Mutating a nanobody against a long-chain-fatty-acid--CoA ligase

The target is the long-chain-fatty-acid--CoA ligase of a Desulfobacterales bacterium.

Target sequence: MKNKKKRLTNTVINKKEARHLRALGHHLSPLAMLGREGAADSVLAAINDVLRKRELIKIKIQNNCPLERQEAATIVSSASGSAVVQVIGHMILLYRPNPDLPAEQRIRF

Starting nanobody, numbered sequentially rather than by an antibody scheme: QVQLQESGGGLVQPGGSLRLSCAASGTGLFSYVVGWYRQAPGKERELVASILKNGITVYAESVEGRFTISRDNVKNTLYLQMNSLKPEDTAMYYCRDKIEDSWGQGTQVTVSS

Modelled complex:
Amino acid sequence: MKNKKKRLTNTVINKKEARHLRALGHHLSPLAMLGREGAADSVLAAINDVLRKRELIKIKIQNNCPLERQEAATIVSSASGSAVVQVIGHMILLYRPNPDLPAEQRIRF
Amino acid sequence: QVQLQESGGGLVQPGGSLRLSCAASGTGLFSYVVGWYRQAPGKERELVASILKNGITVYAESVEGRFTISRDNVKNTLYLQMNSLKPEDTAMYYCRDKIEDSWGQGTQVTVSS
Repeated sequence: MKNKKKRLTNTVINKKEARHLRALGHHLSPLAMLGREGAADSVLAAINDVLRKRELIKIKIQNNCPLERQEAATIVSSASGSAVVQVIGHMILLYRPNPDLPAEQRIRF
Repeated sequence: QVQLQESGGGLVQPGGSLRLSCAASGTGLFSYVVGWYRQAPGKERELVASILKNGITVYAESVEGRFTISRDNVKNTLYLQMNSLKPEDTAMYYCRDKIEDSWGQGTQVTVSS
């Protein structure tokens, strides 16, 4: 059997799901940072690694990041196949469901 | 430092097409994030499109579906294919390396009947 990389697809969420995810994400600390190099492959790989372990994560856009906030959100969501739940201040809240996680670690709606 | 030179601007009728090119030279290569900006008379410079080295693209809403950004990492060249041009696209177009914060001198695009 041939091993393939997990295919990245955009996650789609509805309005009710977005409200739920925003409430869950309100107090999260950022787990990844976008810095001077913006969204280099290394930081995109780190975001993917964190999303494998947690379905909802927060990313911080550092002051030296050359990307505009909405530009950064588009790039990281596209690269990770995640949904952008919220962009507020210098923070991006991302959601990507992972069916391979134990049920108690999965976000329920 | 990377030095940037745009080309391909000109006068074109509405509905027409142009392809802009930006060559990077000097001691540097295009960085991971590069893009096109434009500045119309009396307006602030605005992002048109960005492309990452890995091929991810971002477009301004006003140009999505009409413009295509691309990069050739071997030739170290950035392109902007502009189709279905409108008078509102009239502007000076600038190439930018967003990490080095380097700008070209600009190339004028004028869309007029």

Every structure and every effect on binding described here comes from computation, not from experiment.

1. How would Y32L, I56V and K98V change the nanobody's engagement with the target? They greatly weaken predicted engagement compared with the starting design, which serves as the reference until a variant beats it. In that design, Tyr32 of CDR1 rests on target Ala40 and hydrogen-bonds to the backbone of target Asp41. Ile56 of CDR2 lies against target Ile75, and Lys98 of CDR3 forms a salt bridge with target Glu71. The variant cannot be placed reliably, but leucine and valine cannot supply those polar interactions, which may explain the loss.

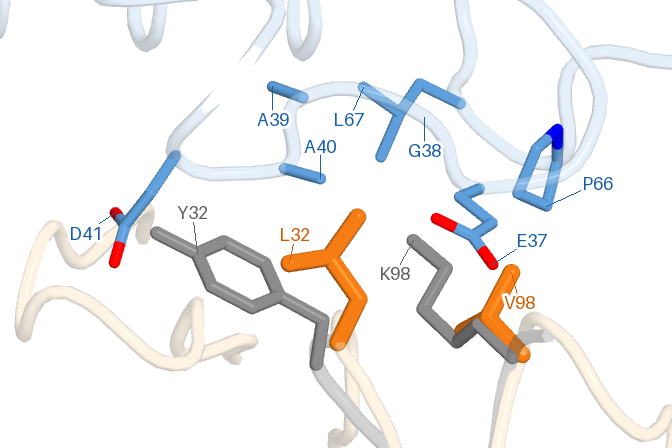
Y32L and K98V overlaid on the reference pose near target Ala40, Asp41 and Pro66, with old side chains gray, new ones orange and target residues blue. Each close-up shows one of several predicted models, with close polar atoms joined by dashes; the discussion ignores those that don't recur across predictions.

2. True or false: the I56L and K98R variant would outperform the reference. False, it is predicted to underperform. The binder's Arg98 keeps the salt bridge to target Glu71, and it also leans on target Pro66 and bonds to its backbone. Leu56, however, only grazes target Ala39, Leu44 and Ile75, where isoleucine sits firmly on Ile75. The looser fit may outweigh arginine's extra contacts, or arginine may carry a cost of its own.

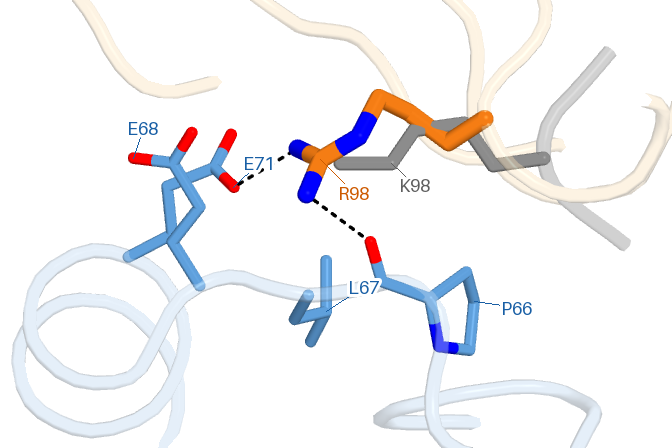
K98R beside target Pro66, Leu67, Glu68 and Glu71.

3. Is the S50Y and V58F variant worth synthesizing for tighter binding? No, it is expected to bind far worse. In the reference's CDR2, Ser50 hydrogen-bonds to target Glu71, while Val58 fits against Glu71, Thr74 and Ile75 on the same target helix. No dependable pose emerges, plausibly because two aromatic rings need more room than this helix leaves.

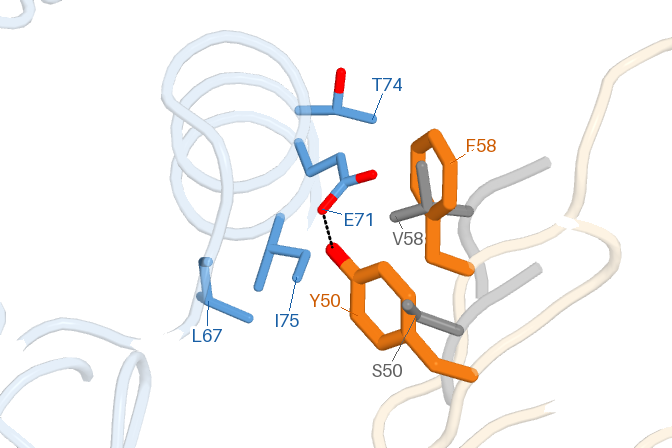
S50Y and V58F with target Leu67, Glu71, Thr74 and Ile75.

4. Can the N54T and I56V variant out-bind the reference? No, it falls short in the prediction. Binder Asn54, in CDR2, hydrogen-bonds to target Asp41, which threonine hardly reaches, and the shorter Val56 only brushes target Ile75. A new bond from binder Tyr32 to the backbone of target Ala39 apparently does not make up the difference.

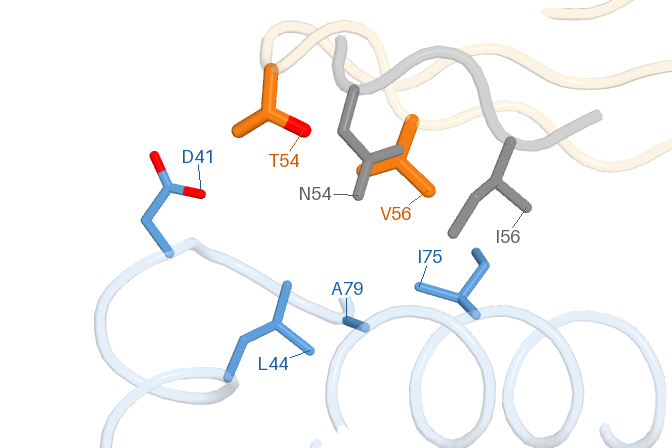
N54T and I56V near target Asp41, Leu44 and Ile75.

5. Following Y32M and I99W, how does the binder compare with the reference? Its modelled binding is worse. Met32 gives up tyrosine's hold on target Ala40 and Asp41 for a faint touch on Glu37. In CDR3, Trp99 lies against target Arg36, whereas Ile99 rests on target Pro66. The lost hydrogen bond is one possible cost, though either mutation could be responsible.

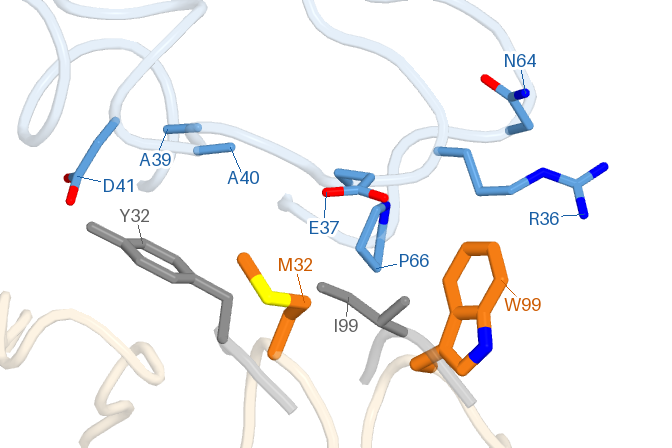
Y32M and I99W among target Arg36, Glu37, Ala40, Asp41 and Pro66.

6. What would S50A and K98V do to engagement with the target? They sharply weaken predicted engagement, leaving no trustworthy pose. Binder Ser50 and Lys98 both engage target Glu71, through a hydrogen bond and a salt bridge respectively. Their nonpolar replacements would leave that carboxylate without either partner, and burying an unpaired charge is generally costly.

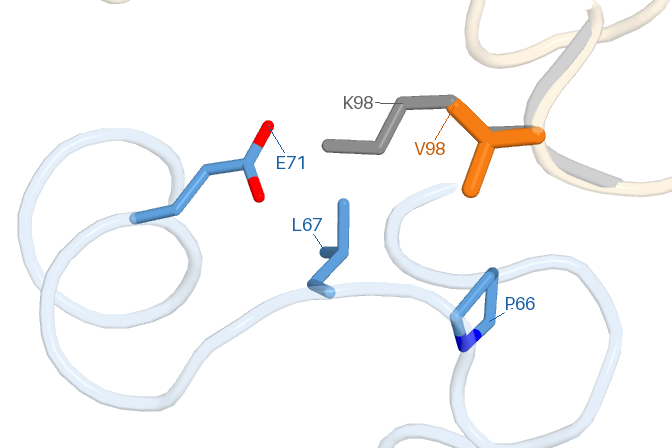
K98V overlaid on the reference pose beside target Pro66, Leu67 and Glu71.

7. True or false: L52M with K98I would beat the reference. False, its computed binding is far worse. The reference's Leu52, in CDR2, nestles against target Ala39 and Ile75, but the variant's placement is too uncertain to say whether methionine does likewise. Isoleucine at 98 removes the positive charge facing target Glu71, a loss shared with rounds 1 and 6.

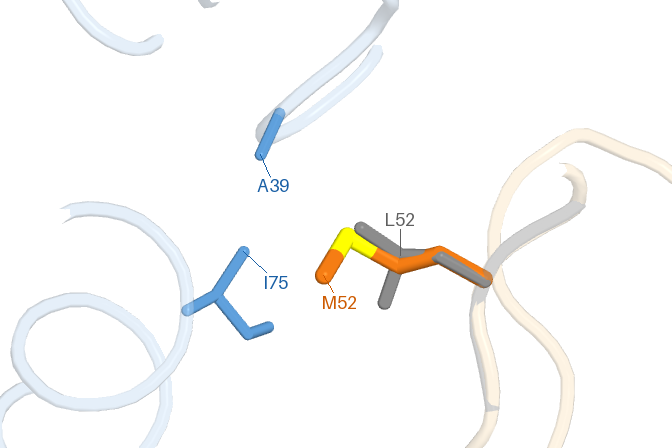
L52M superimposed on the reference pose with target Ala39 and Ile75.

8. Is a variant with Y32H, N54D and V58L worth making for a tighter grip? No, it is predicted to bind far worse and has no settled pose. Aspartate at 54 would put a negative charge beside target Asp41, where asparagine offers a hydrogen bond. Histidine may also miss tyrosine's backbone bond to that residue, and leucine may fit the target helix less well than valine. These effects cannot be separated here.

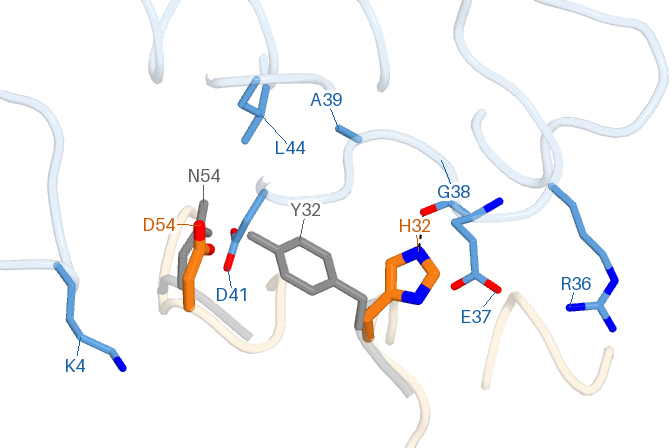
Y32H and N54D near target Glu37, Ala39, Asp41 and Leu44.

9. Can Y32F, S50D and V58A together out-bind the reference? No, their modelled binding falls far short. Phenylalanine lacks tyrosine's hydroxyl, and alanine offers the target helix less surface than valine, but without a reliable pose neither effect can be judged. The clearest chemical suspect is binder Asp50, which would face the like charge of target Glu71 in place of serine's hydrogen bond.

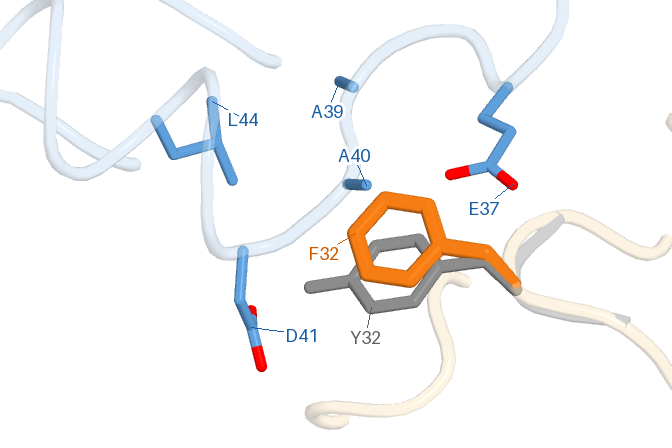
Y32F overlaid on the reference pose near target Ala39, Ala40 and Asp41.

10. After Y32R, L52W and I56V, how does binding compare with the reference? It is predicted to be worse, despite several new contacts. Arg32 lies on target Glu37 and Ala40, forming both a salt bridge and a backbone hydrogen bond with Glu37. Trp52 covers target Leu44, Ile75 and Ala79, Val56 meets target Ile75 and Ser78, and binder Lys98 presses against target Glu71. However, binder Asn54 loses its bond to target Asp41, and binder Val58 leaves target Ile75. The larger side chains may gain their contacts at their neighbors' expense.

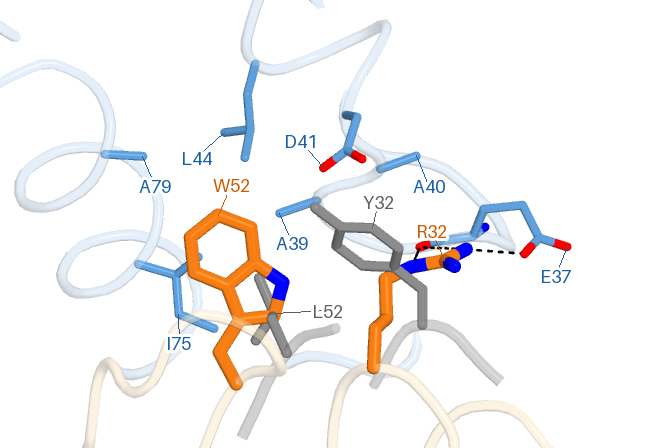
Y32R and L52W with target Glu37, Ala40, Leu44, Ile75 and Ala79.

11. How would Y32L, K98V and I99N alter engagement? They weaken it severely in the prediction, and no clear pose is found. As in round 1, the binder loses the side chains that bond to target Asp41 and Glu71. It also trades Ile99 for a polar residue, probably a poorer match for the nonpolar ring of target Pro66.

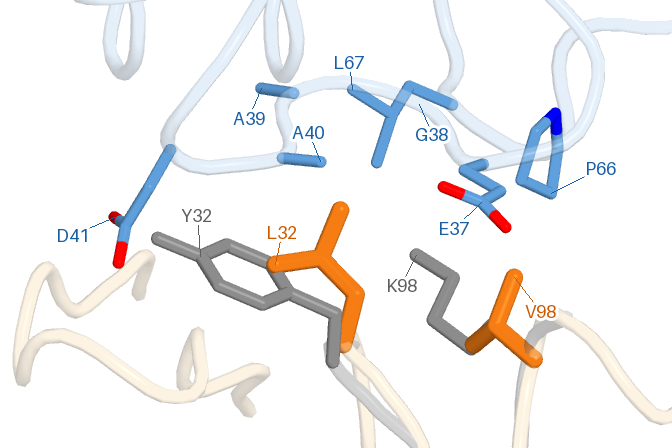
Y32L and K98V superimposed on the reference pose near target Ala40, Asp41, Pro66 and Leu67.

12. True or false: the L29S, F30L and V58A variant would outperform the reference. True, it is predicted to bind better, and it becomes the reference with all three mutations. Ala58 keeps valine's contacts with target Thr74 and Ile75, though not with Glu71. CDR1 positions 29 and 30 have no consistent contact with the target before or after. The pose shifts, perhaps through a reshaped loop or the smaller residue at 58, but the contacts alone do not explain the gain.

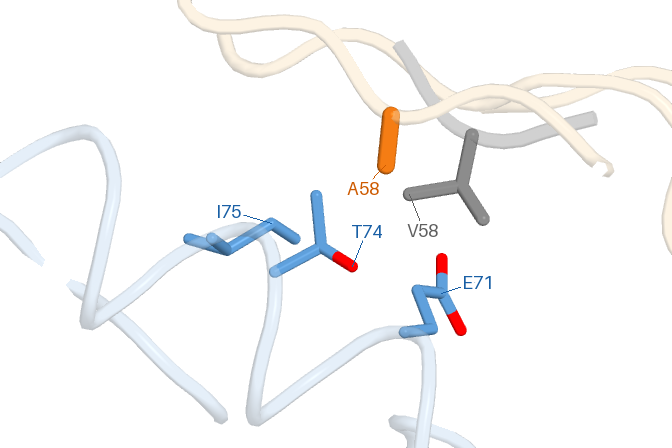
V58A beside target Glu71, Thr74 and Ile75.

13. Is the N54I and G55E variant worth synthesizing to tighten binding? No, it is expected to bind worse. Ile54 cannot make asparagine's hydrogen bond and merely skims target Asp41 and Leu44. Glu55 barely reaches target Lys4, seemingly a poor return for replacing a glycine that makes no lasting contact but may help CDR2 turn.

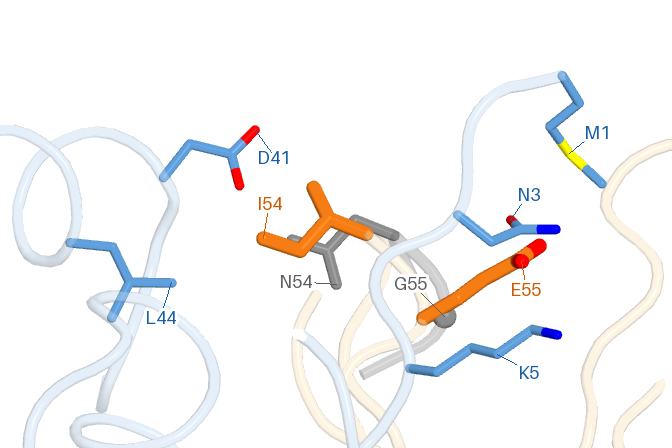
N54I and G55E with target Asn3, Lys5, Asp41 and Leu44.

14. Can the Y32N and I56R variant out-bind the reference? Yes, it is predicted to, and both mutations carry forward. In the shifted pose, binder Tyr32 rests on target Glu37 and Ala40, whereas Asn32 hydrogen-bonds to the Glu37 backbone. Arg56 settles against target Leu44, Ile75 and Ala79, which Ile56 only grazes in that pose, presumably by using its long hydrocarbon stem. Binder Ala58 also gains contact with target Glu71, and binder Glu100 forms a salt bridge with target Arg36. Neither mutation can be credited alone.

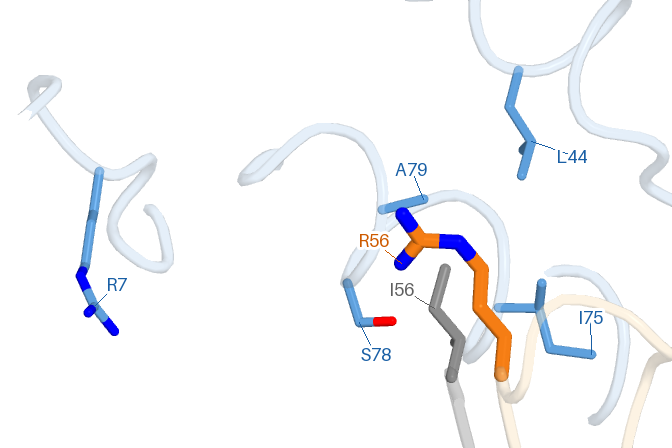
I56R near target Leu44, Ile75, Ser78 and Ala79.

15. Following V33I and R56I, how does the binder compare with the reference? Its computed binding is better, so it becomes the reference. In CDR1, Val33 contacts target Pro66 and Leu67, while the larger Ile33 spans target Gly38 and Leu67. The restored Ile56 sits on target Ile75 and Ala79, without arginine's contact with Leu44. Binder Asn32 loses its bond to target Glu37, binder Asn54 loses its bond to target Asp41, and binder Leu52 leaves target Ala39. A better hydrophobic fit may outweigh those losses.

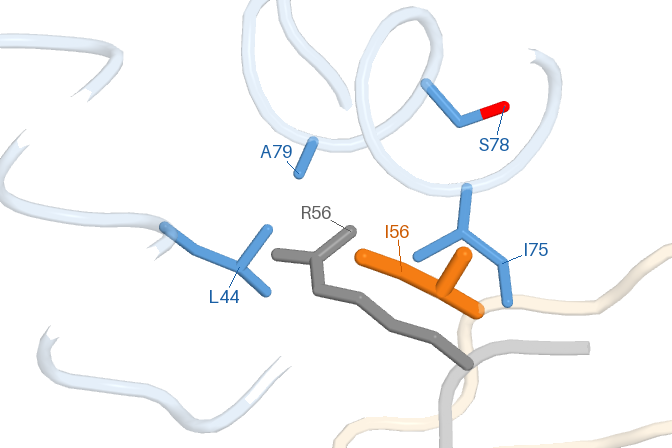
R56I with target Leu44, Ile75, Ser78 and Ala79.

16. How would I33L, L52F and I99V change engagement? They greatly weaken modelled engagement. In the reference, Ile33 meets target Gly38 and Leu67, Leu52 meets target Ile75, and Ile99 now lies against target Glu37. All three replacements remain hydrophobic, yet the variant cannot be placed with confidence, which suggests that side-chain shape matters at one or more of these sites.

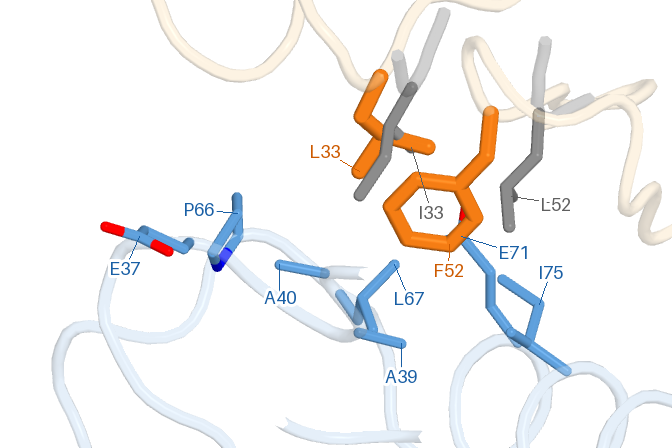
I33L and L52F among target Ala39, Leu67, Glu71 and Ile75.

17. True or false: I33R with G55L would surpass the reference. False, it is predicted to bind far worse. Arg33 would bring a long, charged side chain to the spot where isoleucine fits against target Gly38 and Leu67. Leu55 replaces a glycine with no regular target contact and might strain CDR2. Both ideas are tentative because the pose is unresolved.

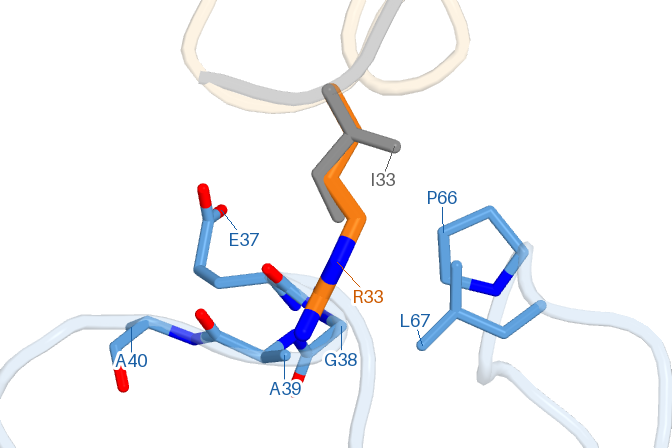
I33R overlaid on the reference pose near target Gly38, Pro66 and Leu67.

18. Is a variant with N32D, I33V and K98R worth making for higher affinity? No, its predicted binding is far worse, with no credible pose. Binder Asn32 now bonds to the backbone of target Ala39, and aspartate would remove a hydrogen-bond donor while adding negative charge near target Glu37 and Asp41. Valine undoes the enlargement at 33, and arginine may not reproduce lysine's fit against target Pro66 and Glu71. Both appear in earlier designs with clear poses, so suspicion leans toward Asp32.

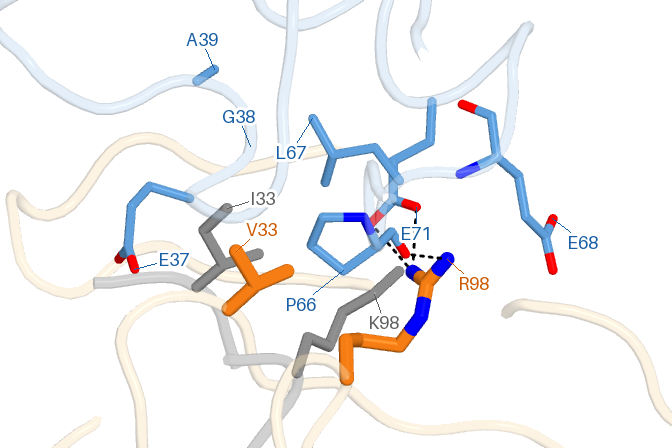
K98R and I33V with target Gly38, Pro66, Leu67 and Glu71.

19. Can the S50G and N54F variant out-bind the reference? No, it falls far short in the prediction. Glycine removes the hydroxyl that bonds to target Glu71, and phenylalanine puts a large ring where binder Asn54 lightly touches target Asp41 and Leu44. The variant's placement is uncertain, and either mutation could account for the drop.

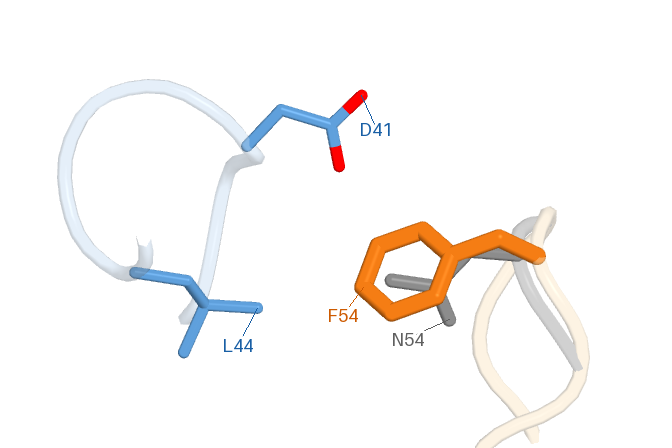
N54F superimposed on the reference pose beside target Asp41 and Leu44.

The best design overall comes from round 15 and differs from the start by L29S, F30L, Y32N, V33I and V58A. It is predicted to bind far better than the starting nanobody, and its interface is modelled with confidence.

Final sequence: QVQLQESGGGLVQPGGSLRLSCAASGTGSLSNIVGWYRQAPGKERELVASILKNGITAYAESVEGRFTISRDNVKNTLYLQMNSLKPEDTAMYYCRDKIEDSWGQGTQVTVSS

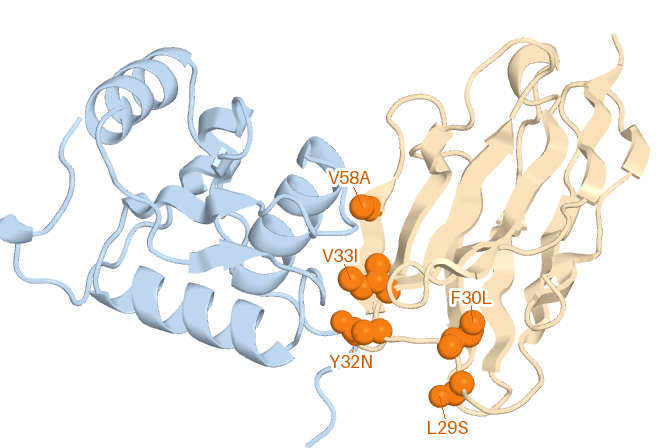
The final complex, with the target pale blue, the binder pale orange and the side chains that differ from the start as orange spheres.

What does this target want from a binder? Every round combines mutations, so preferences at single positions are inferences. Most consistently, the predictions favor giving target Glu71 a small hydrogen-bond donor and a positive charge, supplied by binder Ser50 and Lys98. Every variant that replaces the serine or removes that charge fares far worse, and neither variant with arginine at 98 improves on its reference.

Around this polar center, the predictions favor well-fitted aliphatic side chains. Binder Leu52 and Ile56 cover target Ile75, with Ile56 also reaching target Ala79, although arginine is tolerated at 56. A small Ala58 suffices against target Glu71 and Thr74, and the unmutated framework Leu47 rests on target Glu68 and Glu71. Along the target's loops, binder Ile33 spans Gly38 and Leu67, binder Ile99 meets Glu37, and the binder's neutral, polar Asn32 bonds to the Ala39 backbone.

The predictions disfavor variants with aspartate at binder positions 32, 50 or 54, close to the target's own acidic residues, and those with aromatic bulk at 50, 52, 54 or 58. They also favor leaving Asn54 and Gly55 of CDR2 as they are, even though these contribute little direct contact in the final design.